# Reading a Helical Binder Against a DUF281 Domain

The target is a DUF281 domain-containing protein from *Caenorhabditis japonica*. The binder is a 93-residue minibinder. Every structure and every binding effect described here is computed; none has been measured in a laboratory.

Target sequence: MHSLIEFFILTCLLASTEQCLKTLPPEEIYITSTTIMFETTTVNLCNDCDIEEIIQDQGGNKVVPNDIRNELEDGCIKTYVQCYNEDLYGCLFVKLYAESGENTEQIGNFVTTSADGVLNCDKDGTYFSGNVKNIRTIYCIFNGCKHNR

Starting binder sequence: SLLDALDALIDAAAADEGFTPMAVGSLRRTVKKLRKIEKRLIDAIEDGDPDEAEEELEDFLLVLGFFYIDYVTPPGIARERRRELRRKRRRRQ

Here is the predicted structure of the unmutated complex.
Amino acid sequence: MHSLIEFFILTCLLASTEQCLKTLPPEEIYITSTTIMFETTTVNLCNDCDIEEIIQDQGGNKVVPNDIRNELEDGCIKTYVQCYNEDLYGCLFVKLYAESGENTEQIGNFVTTSADGVLNCDKDGTYFSGNVKNIRTIYCIFNGCKHNR
Amino acid sequence: SLLDALDALIDAAAADEGFTPMAVGSLRRTVKKLRKIEKRLIDAIEDGDPDEAEEELEDFLLVLGFFYIDYVTPPGIARERRRELRRKRRRRQ
């Protein structure tokens, strides 16, 4: 029992060293665009996004994100969201979705116990994440979960 | 102890740019679950309840498996970020 657990942890360490070589810089493209925008007379609403407008309870199996942190990056709102449930050991998936118009797309990242995402505030005052623009709603889906006792 | 070793692994992950703060937070919550299960396992052994002890050990091993998967598998953040960077590099041609 103990030696198997220690063996798994040693294997985990060896695999993890390869991940360190793949660190990437932050979203450089967004930073460049934000810098340019401070020099115009056009109204920039990138400080005007409100996370409460897009996390309204949708009912059913759609879970409202339960960890939200706002930051300002070059005067623009950047919002971090996460879903987790302490009553669950883990799941087949926990995924964060964004609705934009008629489309719904998975955004951000997940592990077996949580999903997280980064939302940027666009100059028109709407949230986006990666290629998903004009986000109207976000929510999480927990599927295939093992409940703790 | 084993769980102290897992916390040390998480401290190392927190210094690694390949792990996001939210992924590190998820690993820390998982170790907290392992500590609660360990306490129930010890209590079951002290109470002389082998059926309960076996259940707690099975839960401990399950949750340890979730820790292992989350630690060795790159978070979905890194995968999505790599796809975005590849698409942008192709457009710069």

The starting binder meets the target mostly through helices 2 and 3. At the centre, the binder's I37, D59, V63 and F66 gather around the target's Y89, with F66 also touching the target's G90 and T112. Along helix 2, the binder's S26 hydrogen-bonds to the target's Q82 and S114, and K33 reaches the target's E86 and the backbone of L88. On helix 3, the binder's E52, E55 and E56 form salt bridges with the target's R149, while D70 holds T112. Further along, the binder's V72 and P74 rest on the target's C12 and Q19.

## The central patch and the start of helix 2

Would you be able to tell whether F66Q/L61M, both on binder helix 3, damages the interface with the target?

Prediction: Yes, binding likely suffers. The current lead stays as the starting design. Its F66 packs on the target's Y89, G90 and T112, while L61 has no steady contact. The variant has no reliably modelled placement, so its new contacts can't be read. Putting a polar side chain in a greasy, aromatic pocket may be part of the cost, though L61M came along with it.

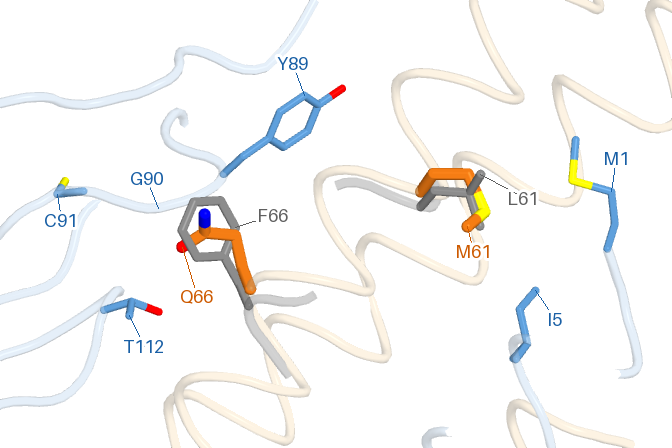
Close-up of F66Q/L61M laid onto the earlier design's pose, with the old side chains in gray, the new ones in orange and the target's M1, I5, Y89, G90, C91 and T112 in blue. Each close-up shows one of several predicted models, with close polar atoms joined by dashes; the description keeps to bonds found in a majority of the models.

Does S26D/R40K, on binder helix 2, leave the binder holding the target better or worse than the current lead?

Prediction: Worse. The lead is unchanged. Its S26 hydrogen-bonds to the target's Q82 and S114, and its R40 hydrogen-bonds to the target's Y89 while sitting near the like-charged R149. The model gives no trustworthy pose for the variant. A new negative charge at 26 may suit this polar spot poorly, but the two mutations can't be separated here.

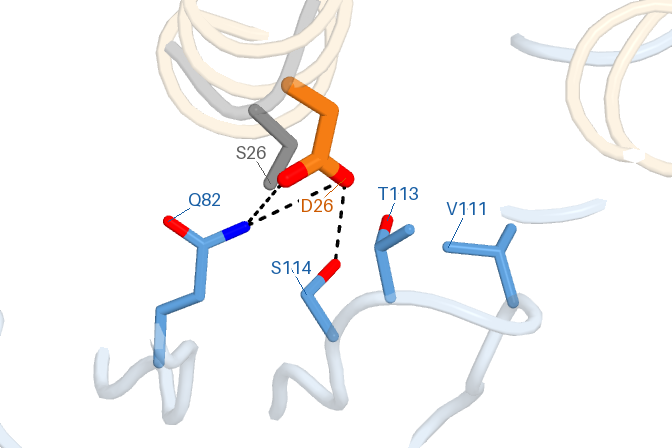
Close-up of S26D, with the target's Q82, V111, T113 and S114.

Relative to the current lead, is the M22F/V72R variant a tighter or a looser binder of the target?

Prediction: Neither; affinity roughly matches the lead, which is kept. On helix 2, F22 still packs on the target's Q82 and D116, as M22 did, and adds Y80. On helix 3, R72 gives up V72's contact with the target's C12, and the pose shifts. Exchanging one large nonpolar side chain for another at 22 plausibly changes little.

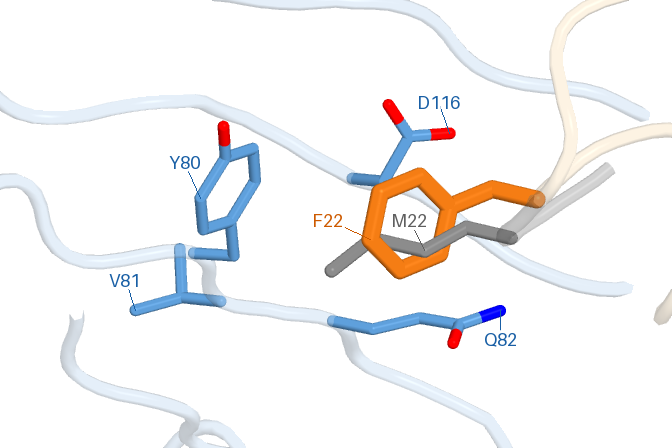
Close-up of M22F, with the target's Y80, V81, Q82 and D116.

## The far end of helix 3 and the arginine on helix 2

Compare the F19W/P74Y variant with the current lead: which binds the target more tightly?

Prediction: The F19W/P74Y variant, by a wide margin, and it becomes the current lead. Position 19, in a binder loop, has no steady target contact before or after. On helix 3, P74 packed on the target's Q19; Y74 instead packs on N109 and V111 and hydrogen-bonds to N109. The pose shifts, and F66 gains the target's C91. A tyrosine can offer both an aromatic face and a polar group, which may help here, but this pair alone doesn't prove which mutation matters.

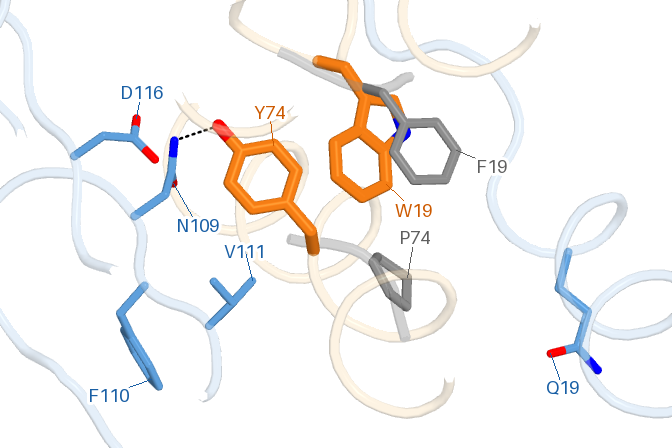
Close-up of P74Y/F19W, with the target's Q19, N109, F110, V111 and D116.

Does F66K/R82K, on binder helix 3, damage the interface with the target?

Prediction: Yes, binding likely suffers badly, so the lead stays. Its F66 packs on the target's Y89, G90, C91 and T112; R82 makes no steady contact. No dependable pose emerges for the variant. A charged lysine is a likely poor replacement for an aromatic ring in this patch, although R82K may contribute.

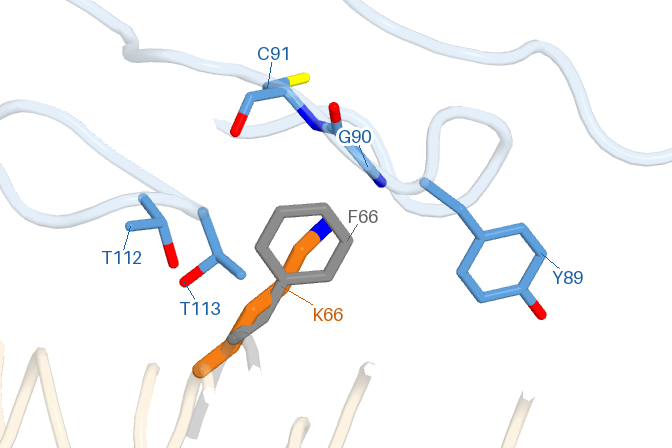
Close-up of F66K, with the target's Y89, G90, C91, T112 and T113.

Does R29L/L41F, on binder helix 2, leave the binder holding the target better or worse than the current lead?

Prediction: Worse, and the lead is retained. L29 still packs on the target's Y84 but loses R29's hydrogen bond to Q82, a loss that fits a nonpolar replacement. Position 41 touches nothing steadily in either version. The pose shifts: S26, K33 and the backbone of T30 all gain contacts with the target's Y84, while F66 loses C91. Those gains evidently don't rescue the predicted result.

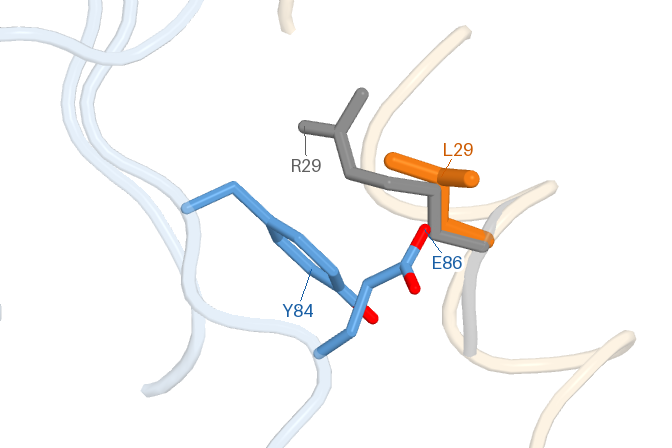
Close-up of R29L, the old binder laid onto the new pose, with the target's Y84 and E86.

## The polar start of helix 2

Relative to the current lead, is the P21E/S26N variant a tighter or a looser binder of the target?

Prediction: Tighter, and it becomes the current lead. E21 forms a salt bridge with the target's R69, where P21 had no steady contact. N26 keeps S26's hydrogen bond to S114, exchanges Q82 for T113, and packs on S114. Elsewhere, the binder's K33 and L62 gain packing on the target's Y89, and K33 bonds to the backbone of E86, while F66 loses C91. Opposite charges at 21 and R69 offer one plausible reason, but the credit is shared.

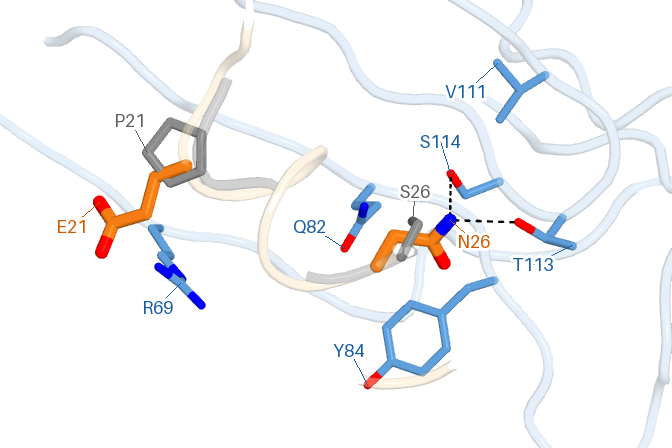
Close-up of S26N/P21E, with the target's R69, Q82, Y84, V111, T113 and S114.

Compare the D51E variant, changed on binder helix 3, with the current lead: which binds the target more tightly?

Prediction: Neither; they look about equivalent, and the lead is kept. Neither D51 nor E51 makes a steady contact with the target. The mutation preserves the negative charge and only lengthens the side chain, so a small effect is unsurprising.

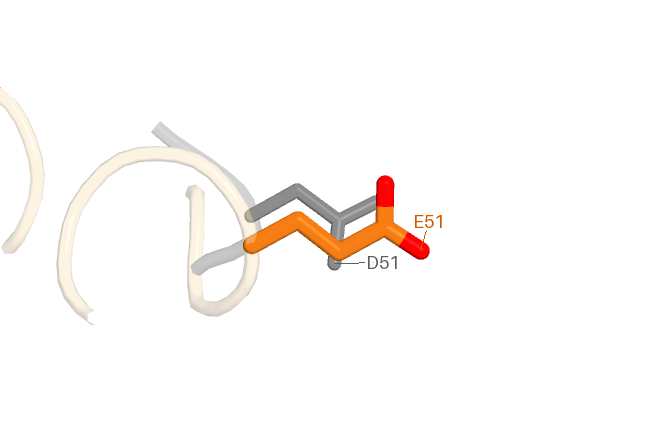
Close-up of D51E, where no target residue is close enough to be drawn.

Does N26D, a single mutation on binder helix 2, damage the interface with the target?

Prediction: Yes, binding likely suffers severely. The lead keeps N26, which hydrogen-bonds to the target's T113 and S114 and packs on S114. The variant has no confidently modelled pose. Asparagine and aspartate are close in size, so the added negative charge is the likeliest culprit, and here no second mutation clouds the comparison.

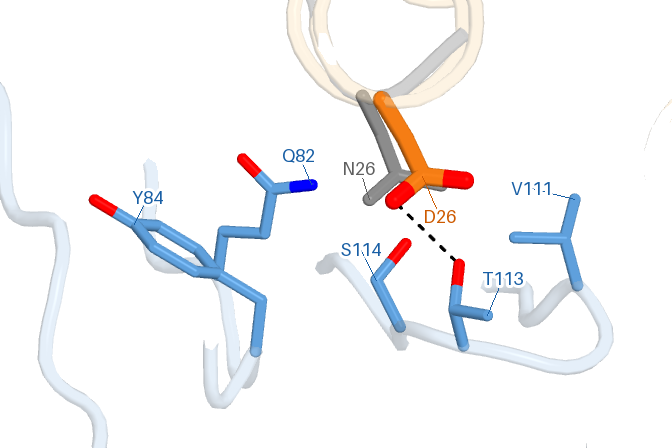
Close-up of N26D, with the target's Q82, Y84, V111, T113 and S114.

## Short acids, long acids and the tyrosine on helix 3

Does E21D/D70E leave the binder holding the target better or worse than the current lead?

Prediction: Far worse, so the lead stands. D21 is left with only a marginal contact to the target's R69, where E21 had a salt bridge. On helix 3, E70 keeps V111 and a hydrogen bond to T113 but loses D70's contacts with T112, including the bond to its backbone. K33 also shifts from the target's Y89 and the backbone of E86 to packing on E86, while I77 gains N109. Side-chain length plausibly matters at both positions, but their costs can't be divided.

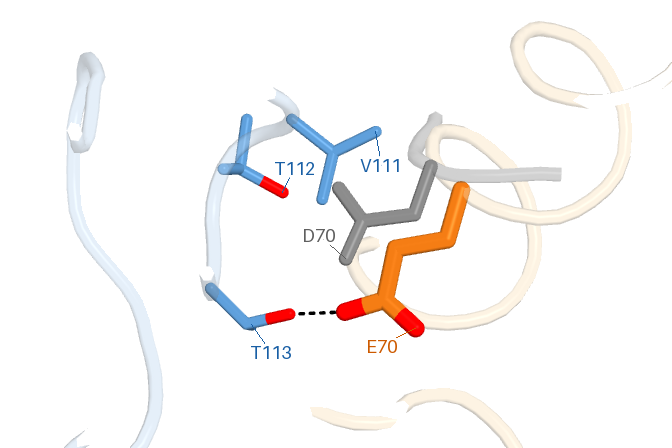
Close-up of D70E, with the target's V111, T112 and T113.

Relative to the current lead, is the D70Y variant a tighter or a looser binder of the target?

Prediction: Looser, by a large margin; the lead is unchanged. Its D70 packs on the target's V111 and T112 and hydrogen-bonds to the side chains and backbone of T112 and T113. The variant has no dependable pose to compare. A bulky, uncharged tyrosine probably can't stand in for a compact acid here, and this mutation was made alone.

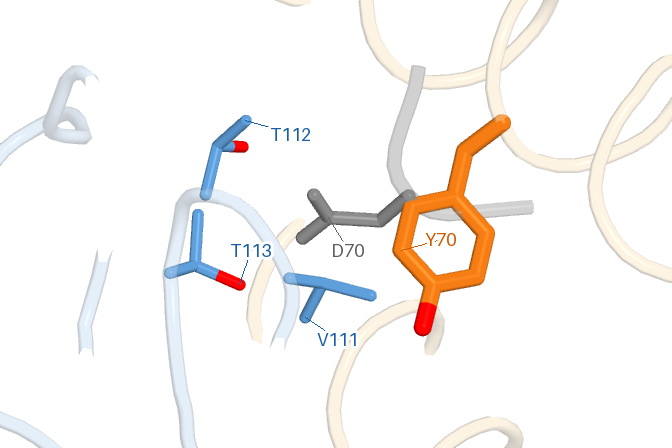
Close-up of D70Y laid onto the earlier design's pose, with the target's V111, T112 and T113.

Compare the Y74L variant, changed on binder helix 3, with the current lead: which binds the target more tightly?

Prediction: The current lead does, so Y74 stays. It hydrogen-bonds to the target's N109 and D116 and packs on both, as well as on V111. L74 retains only V111. The binder's T73 and I77 pick up V111 and N109, but K33 and L62 lose their packing on Y89. Leucine's lack of a polar group is a plausible reason for the drop, and this single mutation supports a useful role for the tyrosine itself.

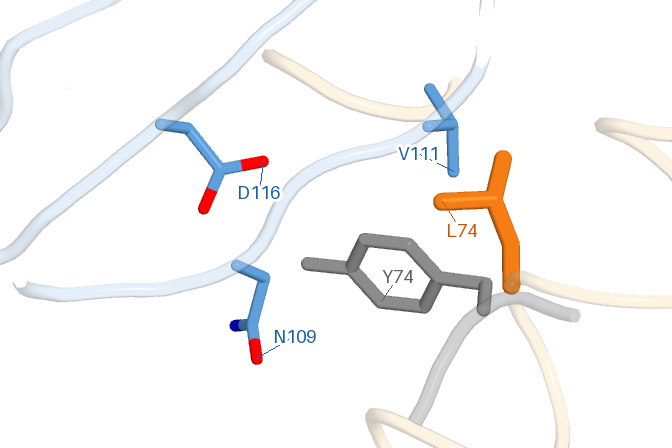
Close-up of Y74L, with the target's N109, V111 and D116.

## Lysine 33 and the arginines late in helix 3

Does K33E, on binder helix 2, damage the interface with the target?

Prediction: Yes, binding likely suffers severely, and the lead remains. K33 hydrogen-bonds to the backbone of the target's E86 and L88 and packs on Y89; E33 keeps only the packing. The pose shifts, and Y74 loses its contacts with N109 and its hydrogen bond to D116. The binder's K88 also comes near the like-charged K78. Placing a negative charge near the target's acidic E86 is a likely problem.

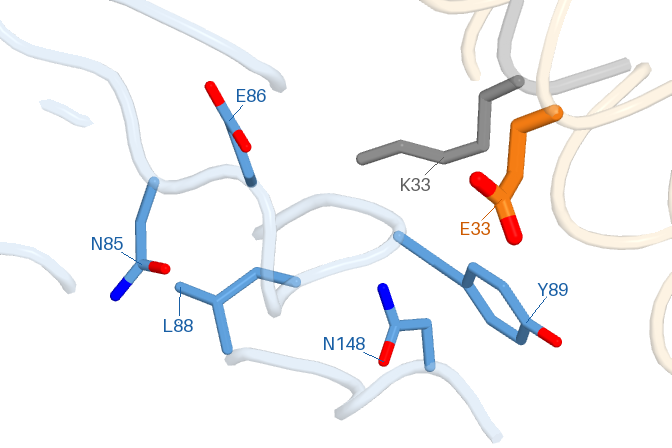
Close-up of K33E, with the target's N85, E86, L88, Y89 and N148.

Does R81N, on binder helix 3, leave the binder holding the target better or worse than the current lead?

Prediction: Better, and N81 is carried forward in the new current lead. Neither side chain touches the target steadily. The pose shifts: K33 packs on E86, F66 regains C91 and T73 reaches V111, while M22 loses D67 and V81 and R29 loses its bond to Q82. These mixed changes don't clearly explain the gain.

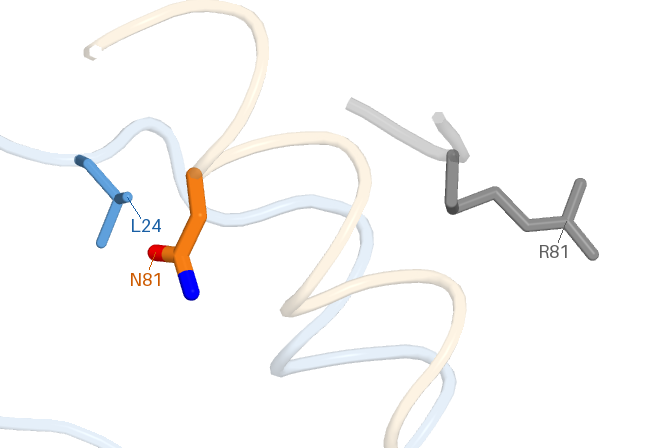
Close-up of R81N, the old binder laid onto the new pose, with the target's L24.

Relative to the current lead, is the R91Q variant, changed on binder helix 3, a tighter or a looser binder of the target?

Prediction: Looser, so R91 is kept. Position 91 has no steady target contact in either version. Elsewhere, E52 loses its salt bridge with the target's R149 and M22 loses D116, while M22 gains V81, R29 regains Q82 and E55 packs on R149. The mutation removes a positive charge, but the contacts don't establish why that should matter.

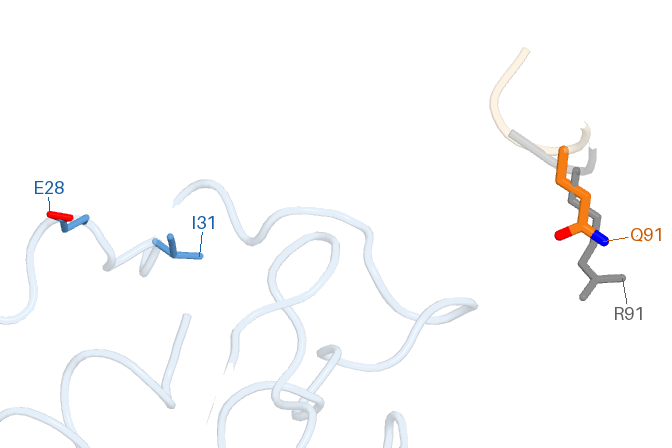
Close-up of R91Q, with the target's E28 and I31.

## Around Y89: V63 and K33

Compare the V63W/I77V variant, changed on binder helix 3, with the current lead: which binds the target more tightly?

Prediction: The current lead does, by a wide margin, and it stays in place. Its V63 packs on the target's Y89 and its I77 on N109. The variant gives no reliable pose. Tryptophan is much larger than valine and may not fit beside Y89, but I77V could also share the blame.

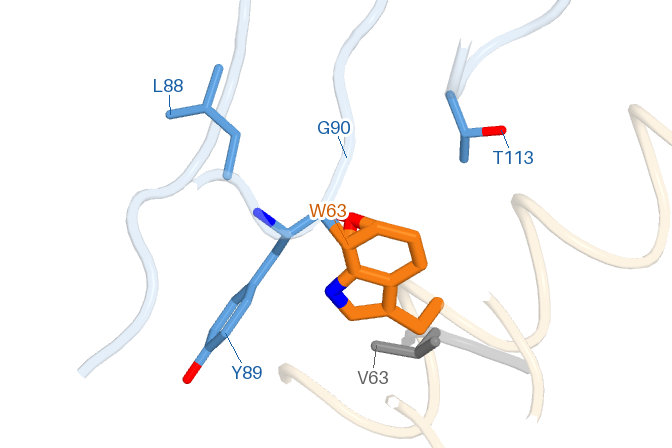
Close-up of V63W, with the target's L88, Y89, G90 and T113.

Does K33Y, on binder helix 2, damage the interface with the target?

Prediction: Yes, binding likely suffers severely; K33 is retained. It packs on the target's E86 and hydrogen-bonds to the backbone of L88. Y33 packs on Y89 instead. As the pose shifts, N26 trades S114 packing for V111, R29 loses Y84 and D59 loses its hydrogen bond to Y89, though F66 gains K146. Aromatic packing apparently doesn't compensate for losing the lysine's charge and polar contact.

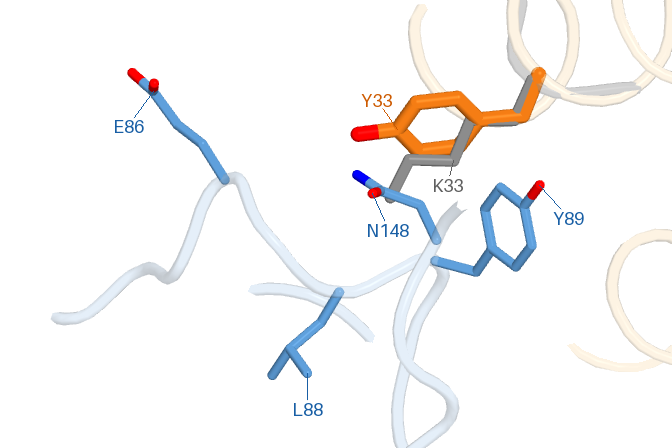
Close-up of K33Y, the old binder laid onto the new pose, with the target's E86, L88, Y89 and N148.

Does K33R leave the binder holding the target better or worse than the current lead?

Prediction: Far worse, so the lead keeps K33. R33 hydrogen-bonds to the backbone of the target's E86 and L88 and packs on Y89. The pose shifts, M22 trades D116 for V81, and D70 gains a bond to the backbone of T113. Positive charge is preserved and the local contacts look respectable, so they don't explain the size of the loss.

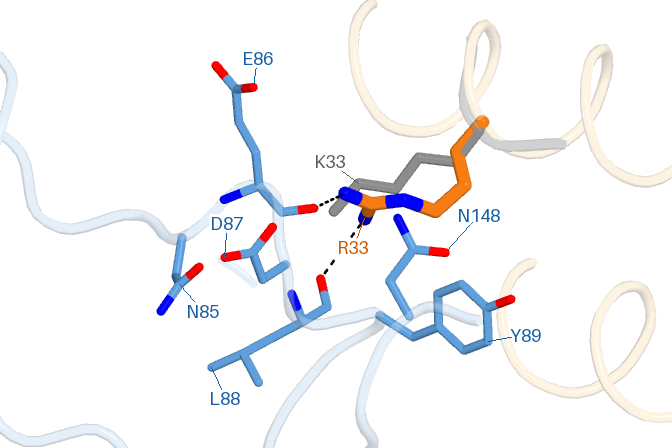
Close-up of K33R, the old binder laid onto the new pose, with the target's N85, E86, D87, L88, Y89 and N148.

## What this target wants from a binder

The overall best design carries F19W, P21E, S26N, P74Y and R81N, and is predicted to bind far better than the starting design.

Final binder sequence: SLLDALDALIDAAAADEGWTEMAVGNLRRTVKKLRKIEKRLIDAIEDGDPDEAEEELEDFLLVLGFFYIDYVTYPGIARENRRELRRKRRRRQ

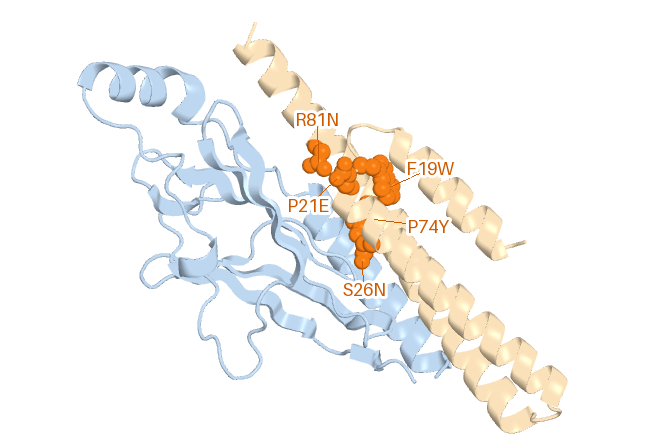
The whole final complex, with the target in pale blue, the binder in pale orange and the side chains that differ from the start shown as orange spheres.

The predictions favor a nonpolar centre around the target's Y89, G90, C91 and T112. The binder's F66 fills it, with I37 and V63 beside Y89. Avoid glutamine or lysine at 66, and be wary of tryptophan at 63, though each was tried alongside another mutation.

Around that centre, the predictions favor precise polar chemistry. Position 26 wants a small, neutral polar side chain: asparagine serves well in the final design, while aspartate is strongly disfavored when tested alone. Position 33 wants lysine specifically; glutamate, tyrosine and even arginine all fare far worse. Position 70 favors aspartate, which holds T112 and T113. Tyrosine fails there alone, and glutamate fails in company with E21D. Position 74 favors tyrosine over leucine, pairing nonpolar packing with polar contact.

Charge should be matched to the target. Glutamate at 21 suits R69 in the variant that introduced it, and the binder's E52, E55, E56 and D59 face R149 in the final model, though none of those four was tested by mutation. Finally, positions without direct contacts still deserve care: R81N helps and R91Q hurts, for reasons the modelled contacts leave open.